The binder covers a patch of β-strands and loops, bordered by a helix, on UPF0125 protein PSPTO_4512 from Pseudomonas syringae pv. tomato. This surface mixes nonpolar side chains with charged and polar groups.

Target sequence: MAEASIQIEVVYATVQRQVLMTVDVPAGSSVRQALALCGMDREFPELDLSHCPVGIFGKVVADPAARVLEAGERIEIYRPLLADPMEIRRLRAAKAREKRTLPG

The starting design is a helical minibinder of 75 residues: GNYGLSAIDRALFYQYFHEVKAGRDEEVEELLRNLDEDKARKLYEAAKEFAEEEDDEDSHILLALIEEVYEEMQQ

Backbone model:
């Protein structure tokens, strides 16, 4: 009864610790469903796999519960956003101005 | 592309890209300084290729951060 399964990867990486998992999931599984099966929260108990931001090949997934996986895809677990996007732009503008004024 | 990176190194690379998009540039610089020089070089080469492909503001910011840290490592 080897049903249509696909193999995908799940990764979470910090400076101190990196874990890459290979997971077999039913074909048609969503990103959120695959995260529920993978066990990454056992490795990193602080992760909230139900709500964490996630990406596939560097691109953030807007609706992980609806995003159907394809074989060979890698789910990337990200840390939540910390800053207001407008504040980010202001910090970057200030940094660019500061860099221009520094001695070479 | 895979940018000449292992699966783990690609995951790190994409995590740093996400952190830049989140505005945590300074934290990314600190994380990059904790890498050895060989890994930093591989990430730098990947960032150049990635920025050429994506050609967006955040990919170029990431490239600039890695370049800056890598140059500091070579001192």
């Amino acid at each position: 009864m080897a049903e249509a399964s696909i193999q995908i990867e799940v990764v979470y990486a910090t400076v101190q610790r990196q874990v890459l998992m290979t997971v077999d999931v039913p074909a048609g599984s969503s990103v959120r469903q695959a995260l529920a099966l993978c066990g990454m929260d056992r490795e990193f108990p602080e992760l909230d796999l139900s709500h964490c931001p996630v990406g596939i090949f560097g691109k953030v997934v807007a609706d992980p519960a609806a995003r159907v996986l394809e074989a060979g895809e890698r789910i990337e677990i990200y840390r939540p956003l910390l800053a207001d996007p407008m504040e980010i732009r202001r910090l970057r503008a200030a940094k660019a101005r500061e860099k221009r004024t520094l001695p070479g | 592309g895979n940018y000449g990176l292992s699966a783990i190194d690609r995951a790190l690379f994409y995590q740093y890209f996400h952190e830049v998009k989140a505005g945590r540039d300074e934290e990314v610089e600190e994380l990059l300084r904790n890498l050895d020089e060989d890994k930093a070089r591989k990430l730098y080469e990947a960032a150049k290729e990635f920025a050429e492909e994506e050609d967006d503001e955040d990919s170029h910011i990431l490239l600039a951060l890695i370049e800056e840290v890598y140059e500091e490592m070579q001192q």

All structures and binding effects described here are computed predictions rather than measurements. Each variant is made by changing the best binder so far, called the reference, and is compared with it.

## Variant 1

Alanine 11 changes to tryptophan and glutamine 15 to isoleucine, both in the binder's first helix. Ala11 rests on target Val11, while Gln15 grazes target Ala13, Ile77, Tyr78 and Arg79.

The prediction is that this pair weakens binding. No reliable arrangement of the complex emerges. Tryptophan may be too large, or position 15 may need a polar group, but the two effects cannot be separated.

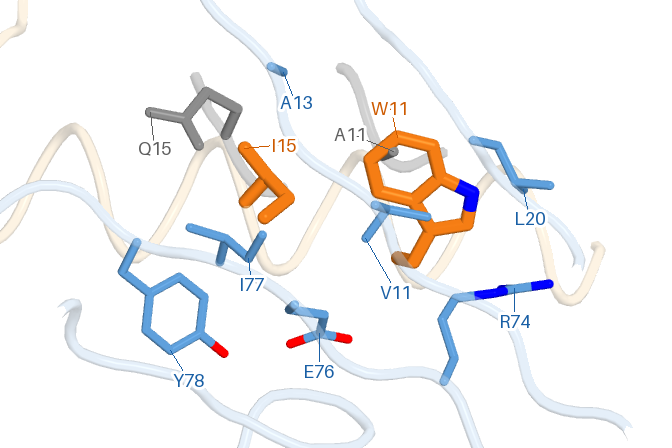
Glutamine 15 to isoleucine and alanine 11 to tryptophan, with old side chains gray, new ones orange and target residues, including Val11, Ala13 and Tyr78, blue. The close-ups each come from a single predicted structure, whose polar contacts are dashed; only those that persist from model to model count as bonds in the text.

## Variant 2

Alanine 7 changes to tyrosine, glutamate 19 to tryptophan, arginine 24 to isoleucine and glutamate 54 to glutamine. Ala7 brushes target Leu20 and Arg74, and Arg24 contacts target Arg79, Pro80 and Leu82. Glu19 and Glu54 form salt bridges with target Arg79 and Lys59, respectively.

Relative to the reference, these changes are predicted to disfavor complex formation. The binder's placement becomes uncertain, perhaps because two salt-bridging groups are removed as two bulky rings arrive.

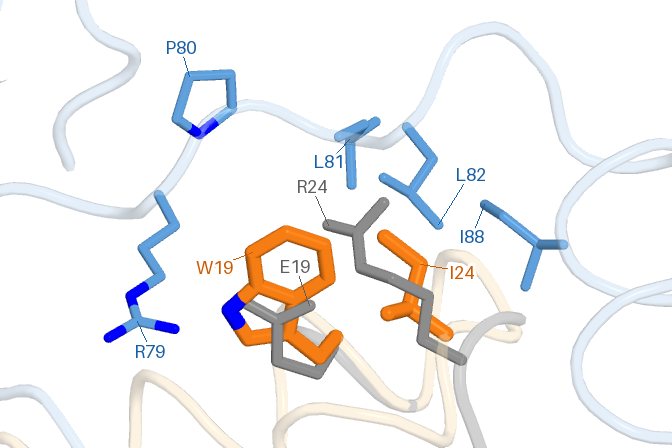
Arginine 24 to isoleucine and glutamate 19 to tryptophan near target Arg79 and Leu82, with the old binder laid onto the new pose.

## Variant 3

Phenylalanine 17 changes to tyrosine, arginine 24 to tyrosine and aspartate 36 to lysine. Phe17 just reaches target Gly58, and Asp36 has no lasting contact. Arg24, in a loop, lies against target Arg79 and Leu82 and hydrogen-bonds to the backbone of target Pro80.

Following these changes, the binder is expected to bind slightly more tightly, and it becomes the reference. Tyr24 keeps the arginine's contacts, while binder Gln15 and His18 gain hydrogen bonds to the target backbone. Relief of charge repulsion with target Arg79 may contribute, although that change is not tested alone.

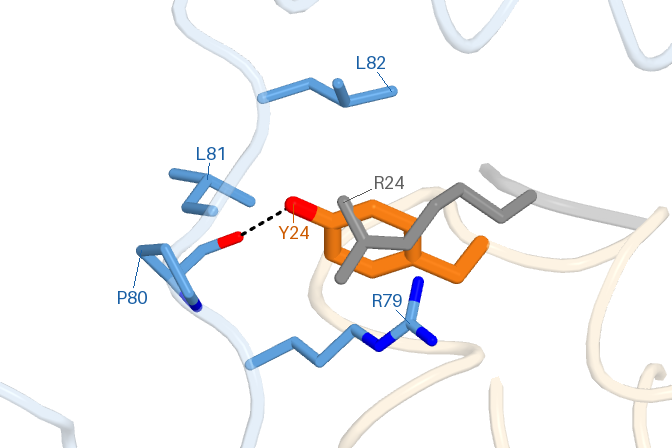
Arginine 24 to tyrosine beside target Arg79, Pro80, Leu81 and Leu82.

## Variant 4

Glycine 1 changes to serine, tyrosine 14 to phenylalanine and glutamate 19 to aspartate. Gly1 has no regular partner, Tyr14 covers target Phe57, Gly58 and Glu76, and Glu19 leans on target Arg79.

The expectation is that binding stays about the same, so the reference stands. Phe14 keeps the ring's contacts and Asp19 forms a salt bridge with target Arg79. However, binder Gln15 and His18 lose their new hydrogen bonds, so gains and losses may cancel.

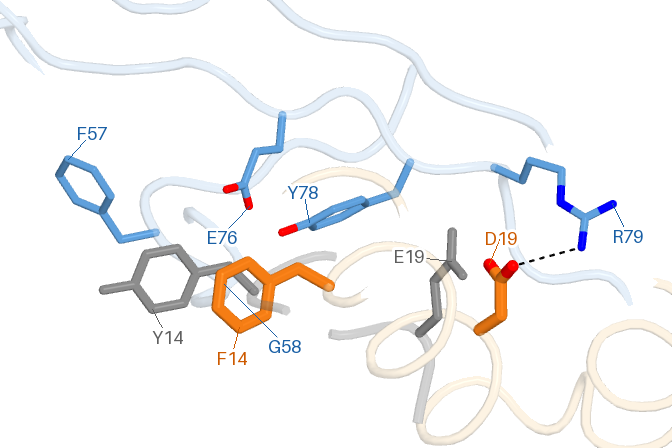
Tyrosine 14 to phenylalanine and glutamate 19 to aspartate near target Phe57, Glu76 and Arg79.

## Variant 5

Leucine 12 changes to threonine, lysine 21 to isoleucine, alanine 22 to methionine and tyrosine 24 to glutamate. Leu12 sits on target Ala13 and Gln18. The other three meet the target loop from Arg79 to Leu82, Lys21 only lightly.

Compared with the reference, this set is computed to disfavor association. The complex cannot be modelled with confidence. Disturbed packing at two separate patches is a plausible cause.

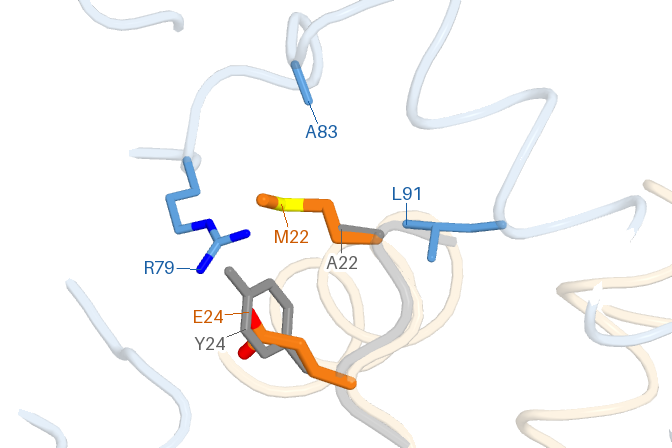
Alanine 22 to methionine and tyrosine 24 to glutamate near target Arg79, Ala83 and Leu91, with the old binder laid onto the new pose.

## Variant 6

Tyrosine 14 changes to isoleucine, aspartate 25 to glutamate and valine 69 to isoleucine. Tyr14 lies over target Phe57, Gly58 and Glu76. Asp25, in the second helix, forms a salt bridge with target Arg92, while Val69, in the fourth, lies outside the interface.

With these changes, the binder is predicted to bind less tightly. It finds no dependable position on the target. Branched isoleucine may be a poor substitute for a flat ring, though the other changes could also matter.

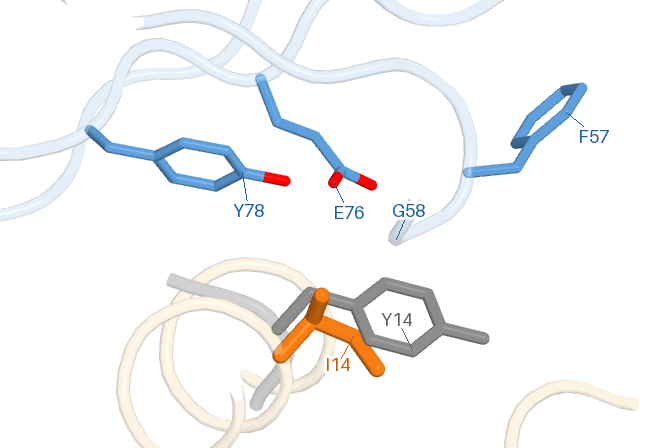
Tyrosine 14 to isoleucine with target Phe57, Gly58, Glu76 and Tyr78.

## Variant 7

Glycine 1 changes to serine, arginine 10 to leucine, glutamine 15 to asparagine and tyrosine 16 to phenylalanine. Arg10 sits near the like charge of target Arg74. Gln15 touches target Tyr78 and hydrogen-bonds to the backbone of target Ala13. Gly1 and Tyr16 lack persistent contacts.

The prediction is that the combination strengthens binding, and it becomes the reference. Asn15 hydrogen-bonds to the target backbone at Ile77 and Arg79, Phe16 meets target Val15, and Leu10 removes a positive charge without making a steady contact. A better-placed amide, added packing and reduced repulsion may each help.

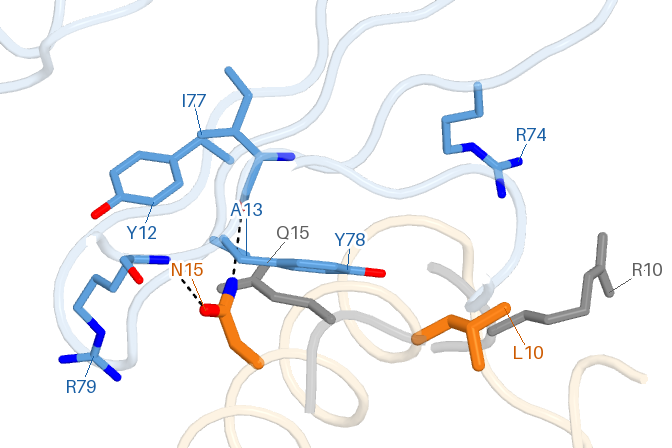
Glutamine 15 to asparagine and arginine 10 to leucine near target Arg74, Ile77, Tyr78 and Arg79.

## Variant 8

Asparagine 34 changes to glutamate in the second helix, where the old side chain only skims target Val15.

Relative to the reference, this change is predicted to favor complex formation, and it is carried forward. Glu34 hydrogen-bonds to target Gln16. The longer side chain probably brings an acceptor within reach of that amide.

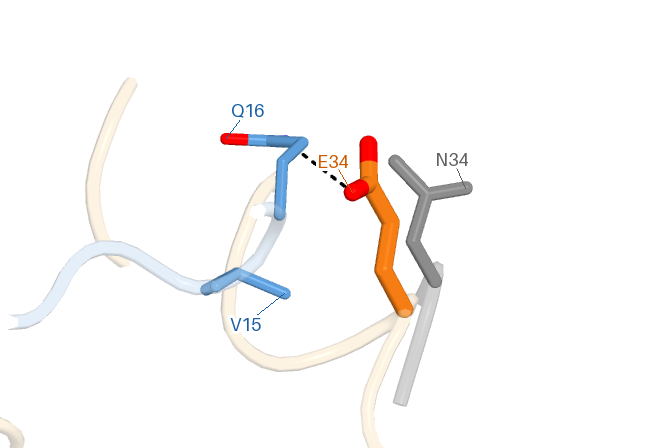
Asparagine 34 to glutamate beside target Val15 and Gln16.

## Variant 9

Asparagine 15 changes to phenylalanine and glycine 23 to leucine. Asn15 bonds to the backbone of target Ile77 and Arg79, and Gly23, in a loop, grazes target Ile88 and Arg92.

After these changes, the binder is expected to hold the target less tightly. Phe15 rests on target Ala13 and Thr14, and Leu23 on target Leu82, but the binder shifts and its Glu27 loses a salt bridge to target Arg79. The new packing probably fails to repay the lost polar contacts.

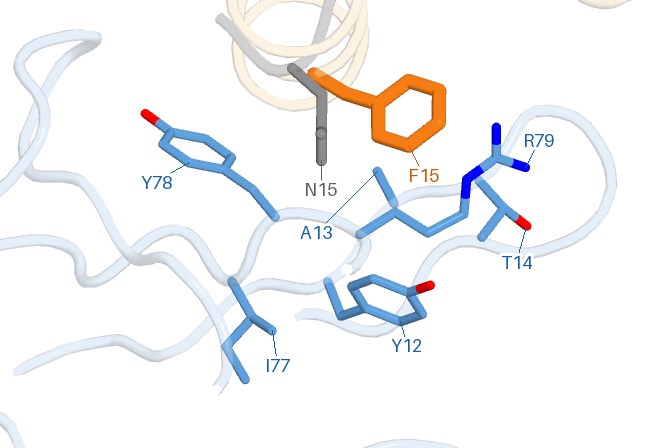
Asparagine 15 to phenylalanine among target Ala13, Thr14, Ile77 and Arg79.

## Variant 10

Alanine 7 changes to tryptophan early in the first helix, where its methyl group rests against target Arg74.

The calculation suggests that this change greatly weakens binding. Trp7 touches target Glu9, Leu20 and Arg74, yet the binder moves, parting its Phe16 from target Val15 and its Tyr24 from target Ile88. The large ring appears to gain local contacts at the expense of the overall fit.

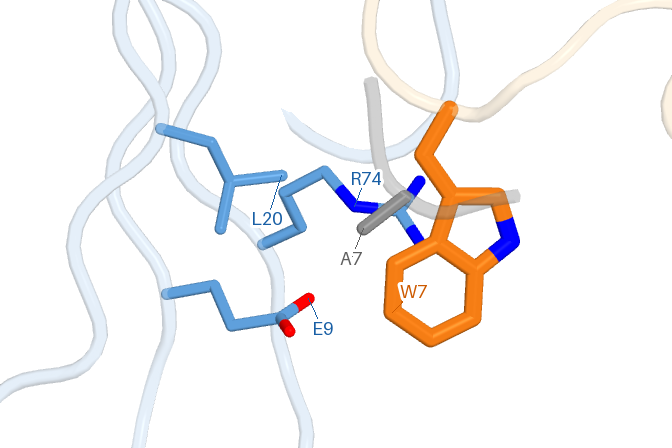
Alanine 7 to tryptophan with target Glu9, Leu20 and Arg74.

## Variant 11

Tyrosine 3 changes to phenylalanine in the binder's opening loop, where Tyr3 has no consistent target contact.

Against the reference, the change is predicted to leave complex formation essentially unaffected, and it is not kept. Phe3 also lacks a partner. The binder shifts and trades contacts elsewhere, apparently to little net effect.

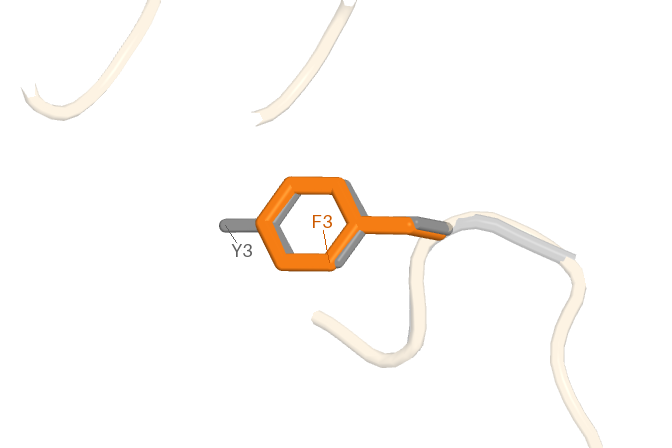
Tyrosine 3 to phenylalanine, with the old binder laid onto the new pose and no target residue near enough to draw.

## Variant 12

Tyrosine 14 changes to phenylalanine, this time alone. The old ring covers target Phe57, Gly58 and Glu76.

Following this change, the binder is predicted to bind more tightly, and it becomes the reference. Phe14 keeps the same partners and binder Tyr3 reaches target Phe57, although binder Asn15 loses its bond to target Ile77. The hydroxyl seems dispensable and may be costly to bury. Variant 4 includes the same change without a net gain, so the benefit probably depends on the surrounding sequence.

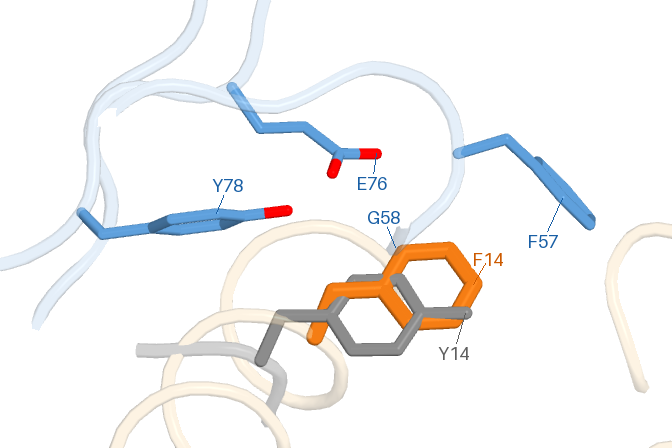
Tyrosine 14 to phenylalanine with target Phe57, Gly58, Glu76 and Tyr78.

## Variant 13

Phenylalanine 13 changes to leucine, glutamate 19 to aspartate and aspartate 56 to serine. Only Glu19 steadily engages the target, through a salt bridge to its Arg79.

The expectation is that these changes strengthen binding slightly, and all are kept. Asp19 preserves the bridge, while binder Asn15 trades a backbone partner, target Ala13, for target Ile77. The shorter acid may lose less freedom on binding, but variant 4 also contains it and shows no gain, so the cause remains uncertain.

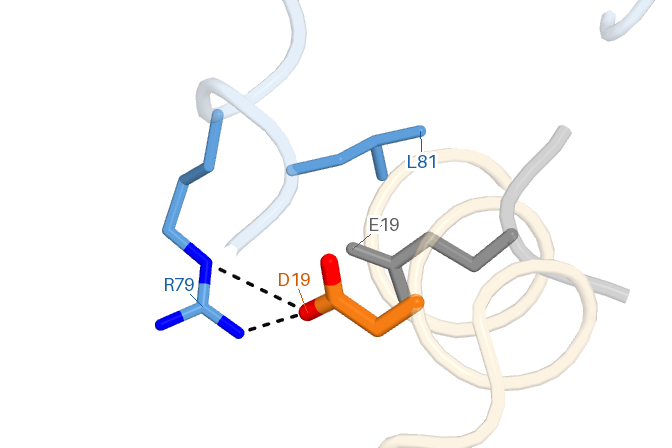
Glutamate 19 to aspartate beside target Arg79 and Leu81.

## Variant 14

Glutamate 30 changes to aspartate in the second helix, and alanine 46 to glycine in the third. Neither old residue stays in contact with the target.

Relative to the reference, the pair is computed to favor complex formation, and it is carried forward. The new residues also lack steady contacts. The backbone of binder Gly23 gains a hydrogen bond to target Arg92, but the contacts offer no clear explanation for the result.

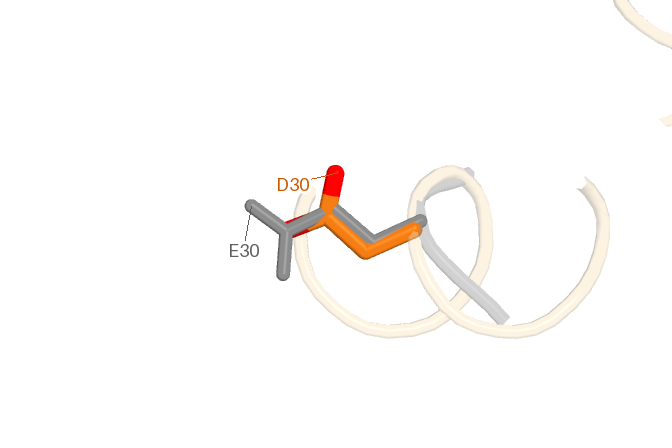
Glutamate 30 to aspartate, with no target residue near enough to draw.

## Variant 15

Phenylalanine 14 changes to tyrosine, asparagine 15 to glutamine, and aspartates 19 and 30 to glutamate. Phe14 covers target Phe57, Gly58 and Glu76, and Asn15 bonds to the backbone of target Ala13 and Arg79. Asp19 pairs with target Arg79, while Asp30 has no partner.

With these starting residues restored, the binder is expected to bind less tightly. Tyr14 and Glu19 keep the existing contacts, and Glu30 adds a salt bridge to target Lys95. However, Gln15 lacks the asparagine's hydrogen bonds, and binder Leu10, Phe16 and His18 lose some packing. These losses plausibly outweigh the gains.

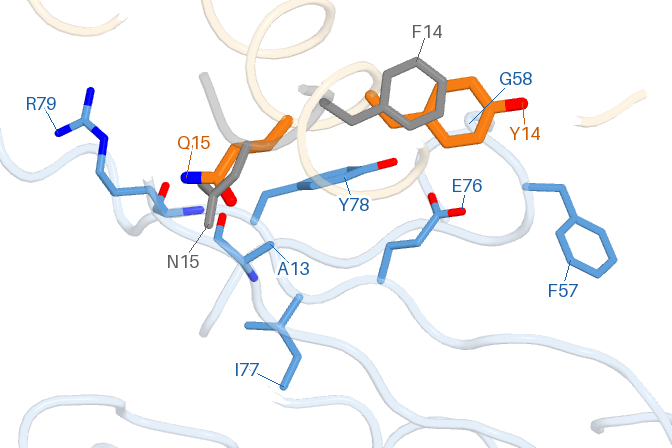
Asparagine 15 to glutamine and phenylalanine 14 to tyrosine near target Ala13, Phe57, Tyr78 and Arg79.

## What the target asks of a binder

Variant 14 is the best design overall, with a confidently modelled interface and far better predicted binding than the start.

Its sequence is: SNYGLSAIDLALLFNFYHDVKAGYDEEVEDLLRELKEDKARKLYEGAKEFAEEEDSEDSHILLALIEEVYEEMQQ

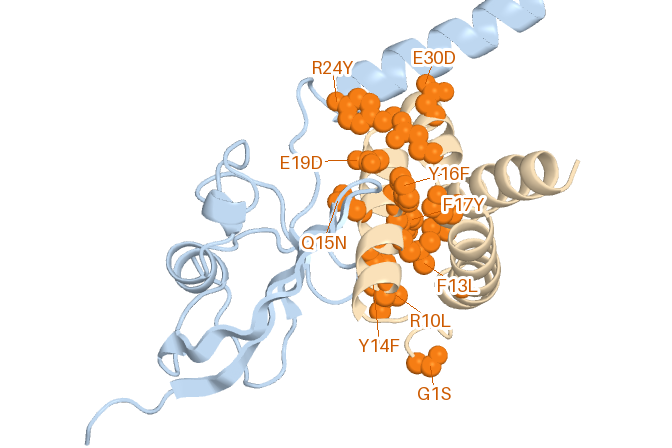
The final complex, with the target pale blue, the binder pale orange and side chains that differ from the start as orange spheres.

The binder's first helix carries most of the interface. The predictions favor nonpolar Ile8, Ala11 and Leu12 against the target's strands, Phe14 over target Phe57 and Gly58, and Phe16 on target Val15. Among these, they favor a short amide, Asn15, that bonds to the target backbone, His18 against target Tyr78 and Leu81, and an acid at position 19 facing target Arg79. Around the edges, they favor Glu34 near target Gln16, Glu27 and Glu54 opposite target Arg92 and Lys59, and uncharged Leu10 and Tyr24. Only Phe14 and Glu34 show their benefit as single changes; the rest are inherited or arrive in groups.

The predictions argue most clearly against tryptophan at binder position 7. Grouped changes also caution against bulk at 11, losing the ring at 14, a nonpolar side chain at 15, and placing binder arginines beside those of the target.